Engineer: The target is a putative ester cyclase from Rhodovulum euryhalinum: MTPQDLSDIYNGYIDCLNTQDWGRLGEFVHDDVEHNENRIGLPGYRDMLEGDFRAIPDLRFNIGLIVSQPPCIAARLHFDCTPIGSLFDLPVDGKRVRFDENVFYRFTGGKIRQVWSIIDKAAITAQIRDGNGGATG

The starting binder is a nanobody: EVKLVESGGGLVQPGGSLRLSCAASGSDVVLMFMGWYRQTPGKQRDLVADITFSGFSNYGDSVKGRFTISRDNTKNTVYLQMNSLKPEDTAVYYCYGRDGFGEEYWGQGTQVTVSS

Computed backbone of the complex, before any changes:
């Protein structure tokens, strides 16, 4: 598998998420997938994503940077969205927030098997607690 | 079988604080959704707070701003920080969980009593 082949698979996965095509999720995500050392499996992964879209109706995964070195991908994903309720113990309800996620993926048999994700919570916190309506920085 | 075990309940004065915790034990099951409900005698269980695997949370109207739910996914544990407690918060607090297959789990409950 070439780096480009794996990148193409990853782009397909991101399209699957952005179209909320949950019936196709198993084409991209391994049955035994782990997320941040939690063995949630494909049912748990789907549950997590469905919950994310319910909590952020305008959610969209935007690739800012991708590095493909099979069997791994590293990606920087950008989000510009309006969550409802609370997120990370912050009252984000109805406030537009911008943040990034840095994530590593390991593929097995052409499917995502392990995910290590870090969301820039500090950026979200600064936008909410400073009261400056999404001031950059 | 998955068992939800609550701790941290007790007697506290009005204006005081308690921290409840609930841990899932007995298997590799990861709870994708967790929460707290409370019940007074003769009434249905009312939602206190819930939280998704990703950290999105919701609160019952009567506890917003006073209670905070959080979770530690590596420990399969949910917490409820209860501040500015009122006598009306007196209830049995039940831990709730749901796994990725939709299976639901309930704890046995822990008593919280807010009294002078």
């Amino acid at each position: 598998m070439t780096p480009q082949d794996l990148s193409d698979i990853y782009n397909g996965y991101i399209d699957c998420l952005n179209t909320q095509d949950w019936g196709r999720l198993g084409e991209f995500v391994h049955d035994d997938v782990e997320h941040n050392e939690n063995r949630i499996g494909l049912p748990g992964y789907r549950d997590m994503l469905e919950g994310d879209f319910r909590a952020i109706p305008d959610l969209r995964f935007n690739i800012g940077l991708i590095v493909s070195q099979p069997p791994c991908i590293a990606a920087r994903l950008h989000f510009d969205c309006t969550p409802i309720g609370s997120l990370f113990d912050l009252p984000v309800d109805g406030k537009r927030v911008r943040f990034d996620e840095n994530v590593f993926y390991r593929f097995t048999g052409g499917k995502i098997r392990q995910v290590w994700s870090i969301i820039d919570k500090a950026a979200i916190t600064a936008q909410i607690r400073d009261g400056n309506g999404g001031a950059t920085g | 079988e998955v068992k939800l075990v609550e701790s941290g309940g007790g007697l506290v004065q009005p204006g005081g604080s308690l921290r409840l915790s609930c841990a899932a034990s007995g298997s590799d099951v990861v709870l994708m959704f967790m929460g707290w409900y409370r019940q007074t005698p003769g009434k249905q269980r009312d939602l206190v707070a819930d939280i998704t695997f990703s950290g999105f949370s919701n609160y019952g109207d009567s506890v917003k701003g006073r209670f905070t739910i959080s979770r530690d996914n590596t420990k399969n544990t949910v917490y409820l920080q209860m501040n500015s407690l009122k006598p009306e918060d007196t209830a049995v607090y039940y831990c709730y969980g749901r796994d990725g297959f939709g299976e639901e789990y309930w704890g046995q409950g822990t008593q919280v009593t807010v009294s002078s």

How does it sit?

Analyst: All structures and binding effects here are predictions from computed models, not measurements. Numbering is sequential along each chain. The binder's CDR1 rests on target Ile40 and the helix around Met48. CDR2 stretches from the target's His35 loop across that helix and forms backbone hydrogen bonds with target Ser86 and Phe88. CDR3 lies by target Pro43 and Asp47.

Engineer: Take F53Y in CDR2. Binder Phe53 packs against target His35, Asn38, Ile40 and Met48. Is affinity likely to rise or fall?

Analyst: It is predicted to rise, and this mutant becomes the incumbent. Tyr53 keeps most of the packing and hydrogen-bonds to Asn38 and His35, including the latter's backbone. The hydroxyl probably suits the polar rim of this greasy patch.

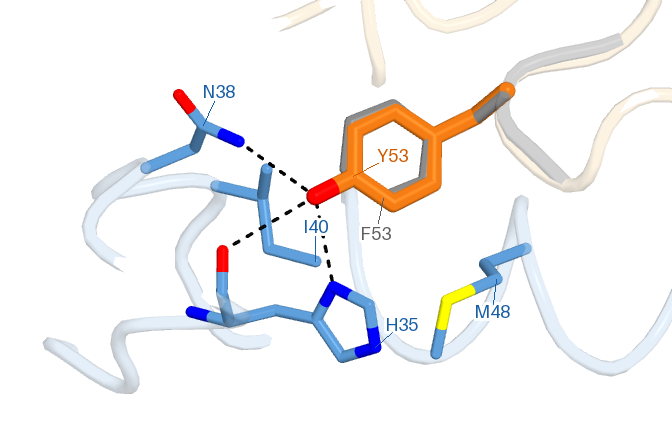
F53Y by target His35, Asn38, Ile40 and Met48, with the old side chain gray, the new one orange and target residues blue. Each close-up shows one of several predicted models, with close polar atoms joined by dashes; the discussion ignores those that don't recur across predictions.

Engineer: How does M32K with G55Y bind compared with the incumbent? Met32 in CDR1 lies against target Ile40, Gly44, Asp47 and Met48, while Gly55 in CDR2 bonds to Phe88, backbone to backbone.

Analyst: Far more weakly, by prediction, and no reliable binding arrangement emerges. Lysine may bury a charge, or tyrosine may crowd the loop, but the pairing hides which matters.

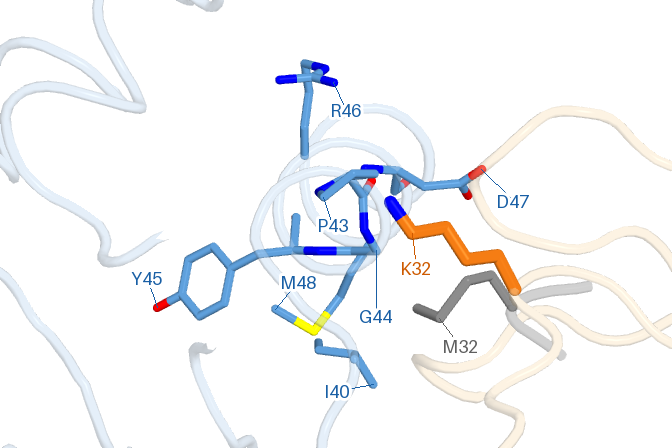
M32K laid onto the earlier pose, by target Ile40, Gly44, Asp47 and Met48.

Engineer: Binder Ser54 in CDR2 hydrogen-bonds to target Asp52. How does S54R alter the interaction?

Analyst: The modelled interaction is essentially unaltered, so serine stays. Arg54 forms a salt bridge with Asp52 and leans on it and Met48. The cost of ordering and dehydrating a long charged chain may cancel those gains.

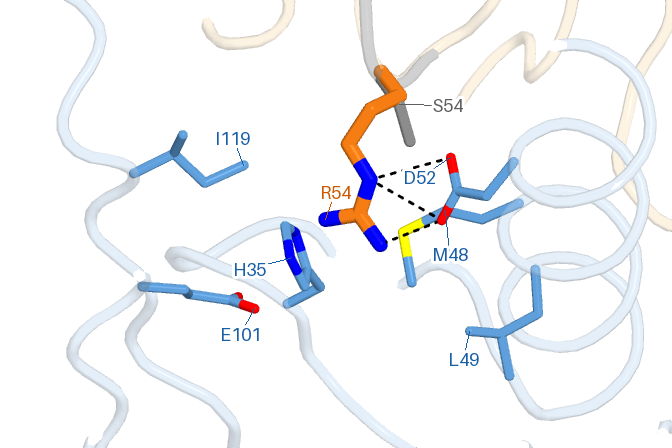
S54R by target His35, Met48 and Asp52.

Engineer: What does Y53D do to affinity? The binder's Tyr53 has those hydrogen bonds to His35 and Asn38, plus packing on His35, Ile40 and Met48.

Analyst: A large loss is likely, and the binder's placement becomes uncertain. Aspartate can accept hydrogen bonds, but it probably lacks the reach and cannot cover Ile40 and Met48 as either aromatic ring does.

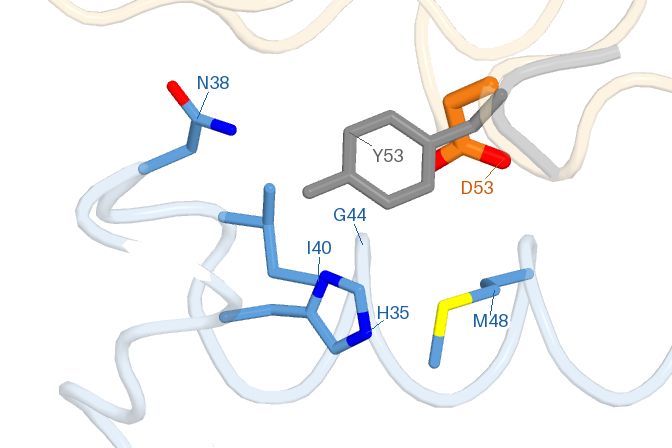
Y53D laid onto the earlier pose, by target His35, Asn38, Ile40 and Met48.

Engineer: How does S54V with S57Q compare? Binder Ser54 bonds to target Asp52, and Ser57, also in CDR2, pairs its backbone with that of target Ser86.

Analyst: It is expected to bind much more weakly, with no dependable model of the complex. Valine has no hydroxyl to offer Asp52, though glutamine could also be responsible.

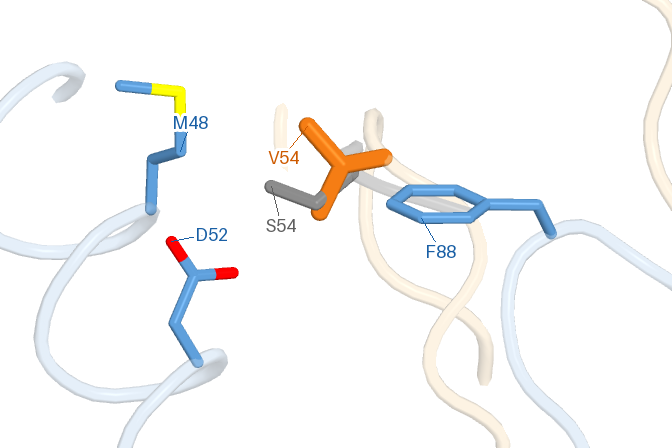
S54V by target Met48, Asp52 and Phe88.

Engineer: And M32N with S57Y? These replace the binder methionine over Ile40 and the helix, and the serine paired with Ser86.

Analyst: The predicted interaction is greatly diminished, and the binder finds no settled position. Short, polar asparagine may leave the methionine's patch underfilled, but its effect cannot be separated from the tyrosine's.

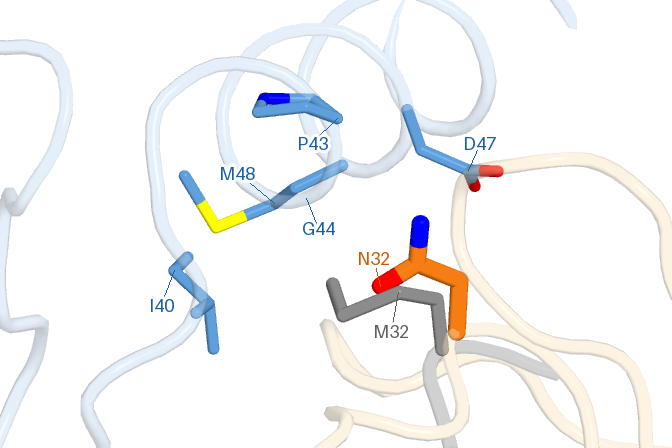
M32N laid onto the earlier pose, by target Ile40, Gly44, Asp47 and Met48.

Engineer: Does S54Y with G100W gain or lose affinity? Binder Ser54 has its bond to Asp52, and Gly100 in CDR3 only grazes target Pro43, Gly44 and Asp47.

Analyst: It is likely to lose a great deal, and there is no trustworthy arrangement to inspect. Both substitutions put large rings where small residues face the helix, so either could obstruct the approach.

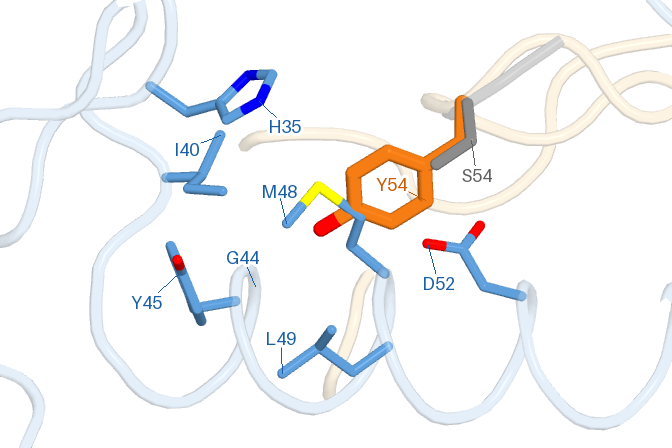
S54Y laid onto the earlier pose, by target His35, Met48 and Asp52.

Engineer: Binder Phe101 in CDR3 rests on target Pro43. How does F101K bind?

Analyst: More tightly in the prediction, so it is the new incumbent, carrying Tyr53 and Lys101. The lysine still rests on Pro43 and finds no new partner, so the contacts do not explain the gain.

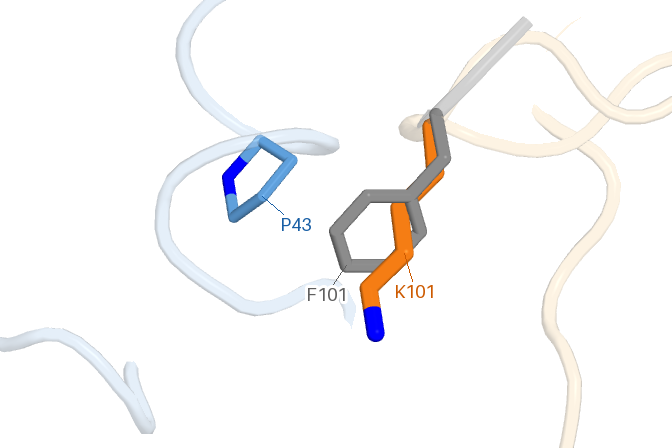
F101K by target Pro43.

Engineer: What does F56M do to the interaction? Phe56 in CDR2 nestles among target Asp52, Ala55, Ile56 and Leu87.

Analyst: The computed interaction is diminished, so phenylalanine stays. Met56 keeps Ala55, Ile56 and Leu87 but loses Asp52. A broad ring probably fills this space between helix and loop better than a slender chain.

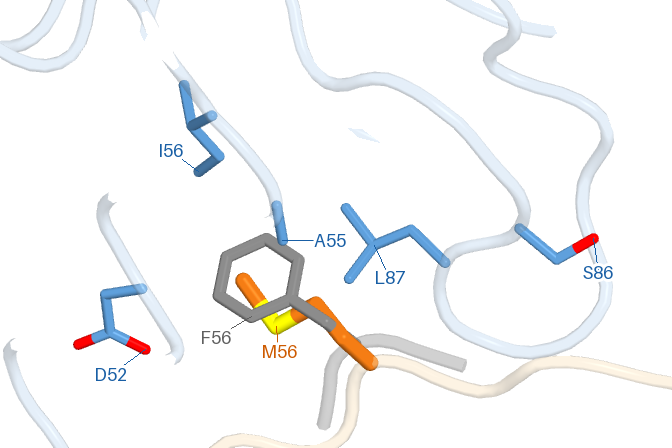
F56M by target Asp52, Ala55, Ile56 and Leu87.

Engineer: Which way does affinity go with G100I alone, replacing the binder glycine that skims Pro43, Gly44 and Asp47?

Analyst: It is predicted to drop sharply. Ile100 packs against target Ile40 and Gly44, but binder Lys101 comes off Pro43. A side chain here may push CDR3 out of place, or the loop may need glycine's flexibility.

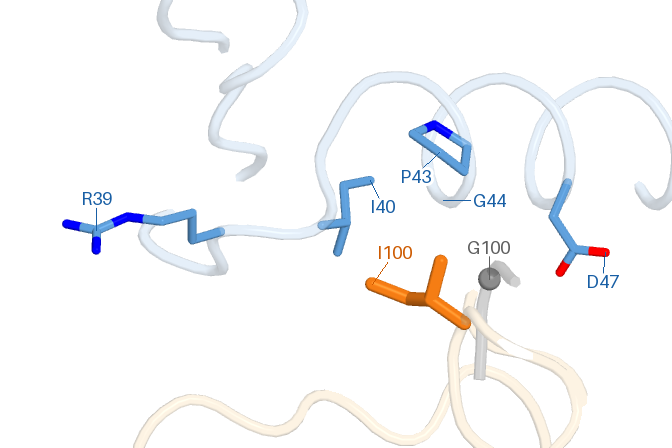
G100I by target Ile40, Pro43, Gly44 and Asp47.

Engineer: Arg98 in CDR3 forms a salt bridge with target Asp47 but also sits near the like charge of target Arg54. How does R98G compare with the incumbent?

Analyst: Its modelled binding is far weaker. Gly98 has no lasting contact with the target, and binder framework residue Thr68 loses its contact with target Asp89. Losing the salt bridge may outweigh any relief from repulsion, and glycine may also loosen the loop.

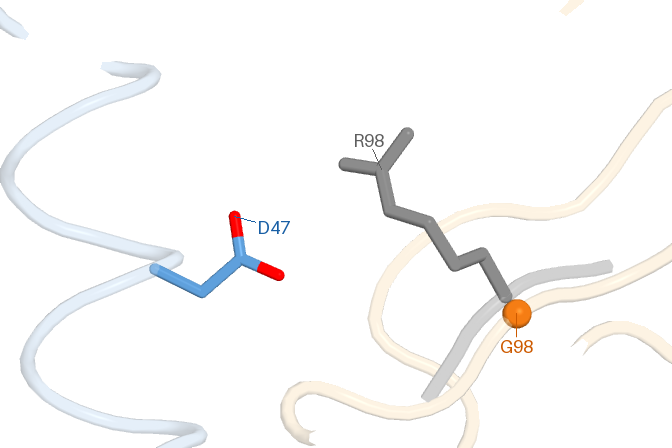
R98G by target Asp47.

Engineer: How does S54Q change the interaction, given the binder serine's hydrogen bond to Asp52?

Analyst: It is predicted to diminish it. Gln54 still bonds to Asp52 and adds packing on it and Met48, so the contacts alone do not explain the loss. Perhaps a longer chain carries a cost here that arginine repays with its charge and glutamine cannot.

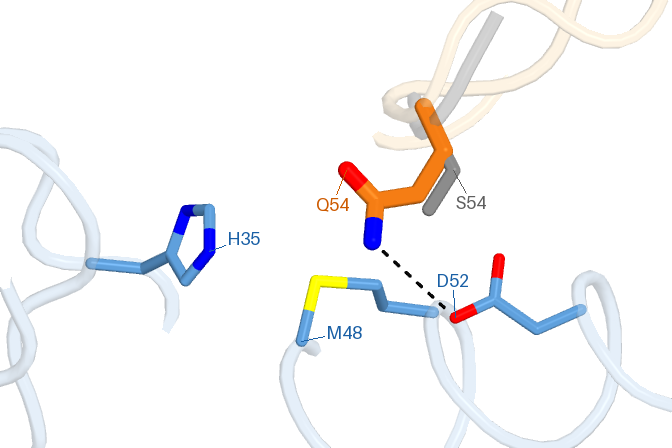
S54Q by target His35, Met48 and Asp52.

Engineer: What about affinity with M32Y alone? Binder Met32 covers Ile40, Gly44, Asp47 and Met48.

Analyst: A steep loss is expected, with no convincing docked position. This time the effect belongs to position 32. Flexible, nonpolar methionine probably molds to the helix at Gly44 in a way a rigid ring cannot.

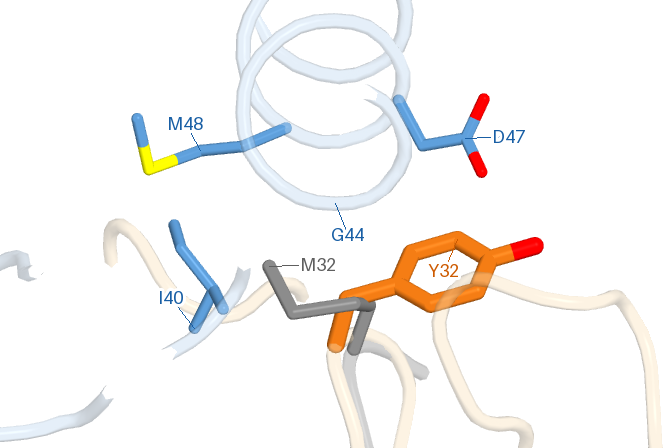
M32Y by target Ile40, Gly44, Asp47 and Met48.

Engineer: Binder Lys101 leans on target Pro43. How does K101M bind?

Analyst: About as well as the incumbent, by prediction, so lysine stays. Met101 leans on Pro43 too. That suggests lysine's advantage over phenylalanine comes from a slim, flexible chain more than from its charge.

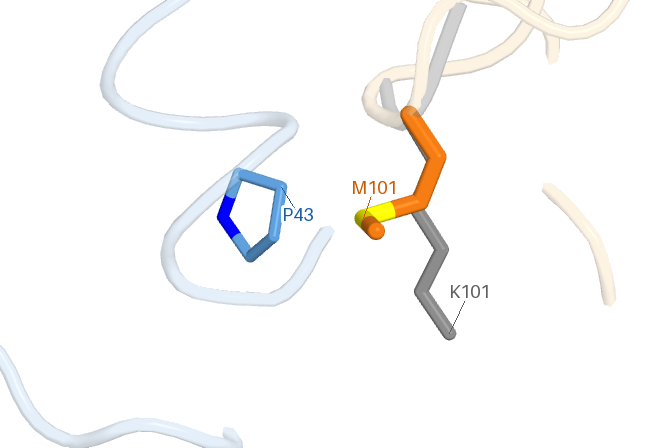
K101M by target Pro43.

Engineer: What happens to the interaction with S54W, again replacing the binder's partner for Asp52?

Analyst: It is greatly diminished in the prediction, and the complex has no well-defined geometry. Arginine is tolerated here, so size alone is unlikely to be the cause. Tryptophan is probably too wide and rigid to fit beside Met48 and Asp52.

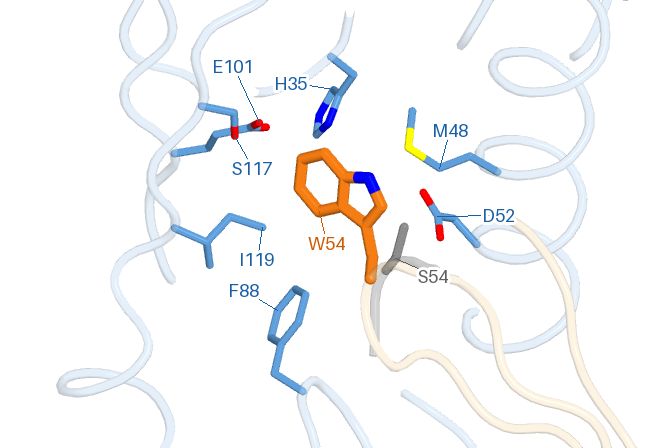
S54W by target His35, Met48, Asp52 and Phe88.

Engineer: Does V30F with G55M gain or lose affinity? Val30 in CDR1 touches target Ile40, and binder Gly55 has its backbone bond to Phe88.

Analyst: It is likely to gain, and it becomes the incumbent. Phe30 reaches target Asn38 as well as Ile40. Met55 keeps the backbone bond and adds packing on Phe88, although binder Thr68 loses touch with Asp89. Broader nonpolar coverage is a plausible reason, but neither substitution can be credited alone.

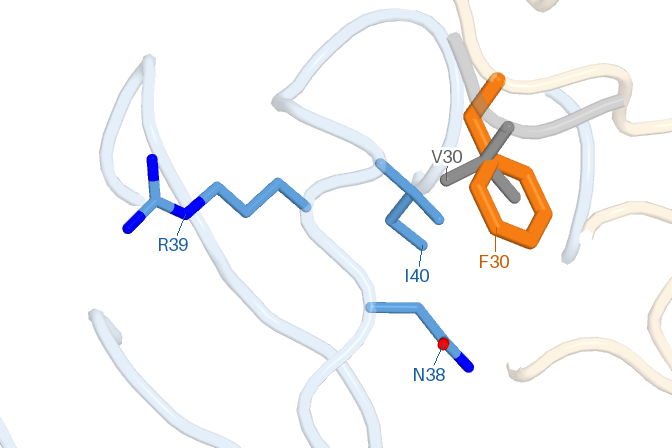
V30F by target Asn38, Arg39 and Ile40.

Engineer: Which design is best overall?

Analyst: The one carrying V30F, F53Y, G55M and F101K, which is predicted to bind far better than the start, with a confidently modelled interface: EVKLVESGGGLVQPGGSLRLSCAASGSDVFLMFMGWYRQTPGKQRDLVADITYSMFSNYGDSVKGRFTISRDNTKNTVYLQMNSLKPEDTAVYYCYGRDGKGEEYWGQGTQVTVSS

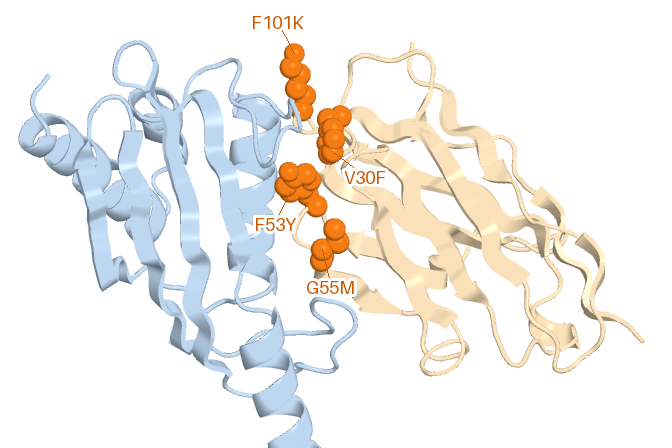
The whole final complex, with the target pale blue, the binder pale orange and side chains that differ from the start as orange spheres.

Engineer: So what does this target want from a binder?

Analyst: The predictions favor nonpolar cover over target Ile40 and Met48, with hydrogen bonds at the rim. Binder Met32 supplies flexible packing, and Tyr53 supplies a ring whose hydroxyl can reach His35 and Asn38. Binder Phe56 suits the space by target Ile56 and Leu87. The CDR2 backbone at 55 and 57 pairs with target Phe88 and Ser86, and Phe30 and Met55 are favored together.

Facing target Asp52, binder position 54 does best with serine or arginine. In CDR3, the predictions favor glycine at 100 and a flexible lysine or methionine at 101. Arg98 is preferred to glycine, although its salt bridge to Asp47 is not evident in the final model.

They disfavor tyrosine at binder position 32, aspartate at 53, glutamine or tryptophan at 54, methionine at 56 and isoleucine at 100. Close to this target's helix, extra contacts are no guarantee of better predicted binding, and shape appears to matter more than bulk.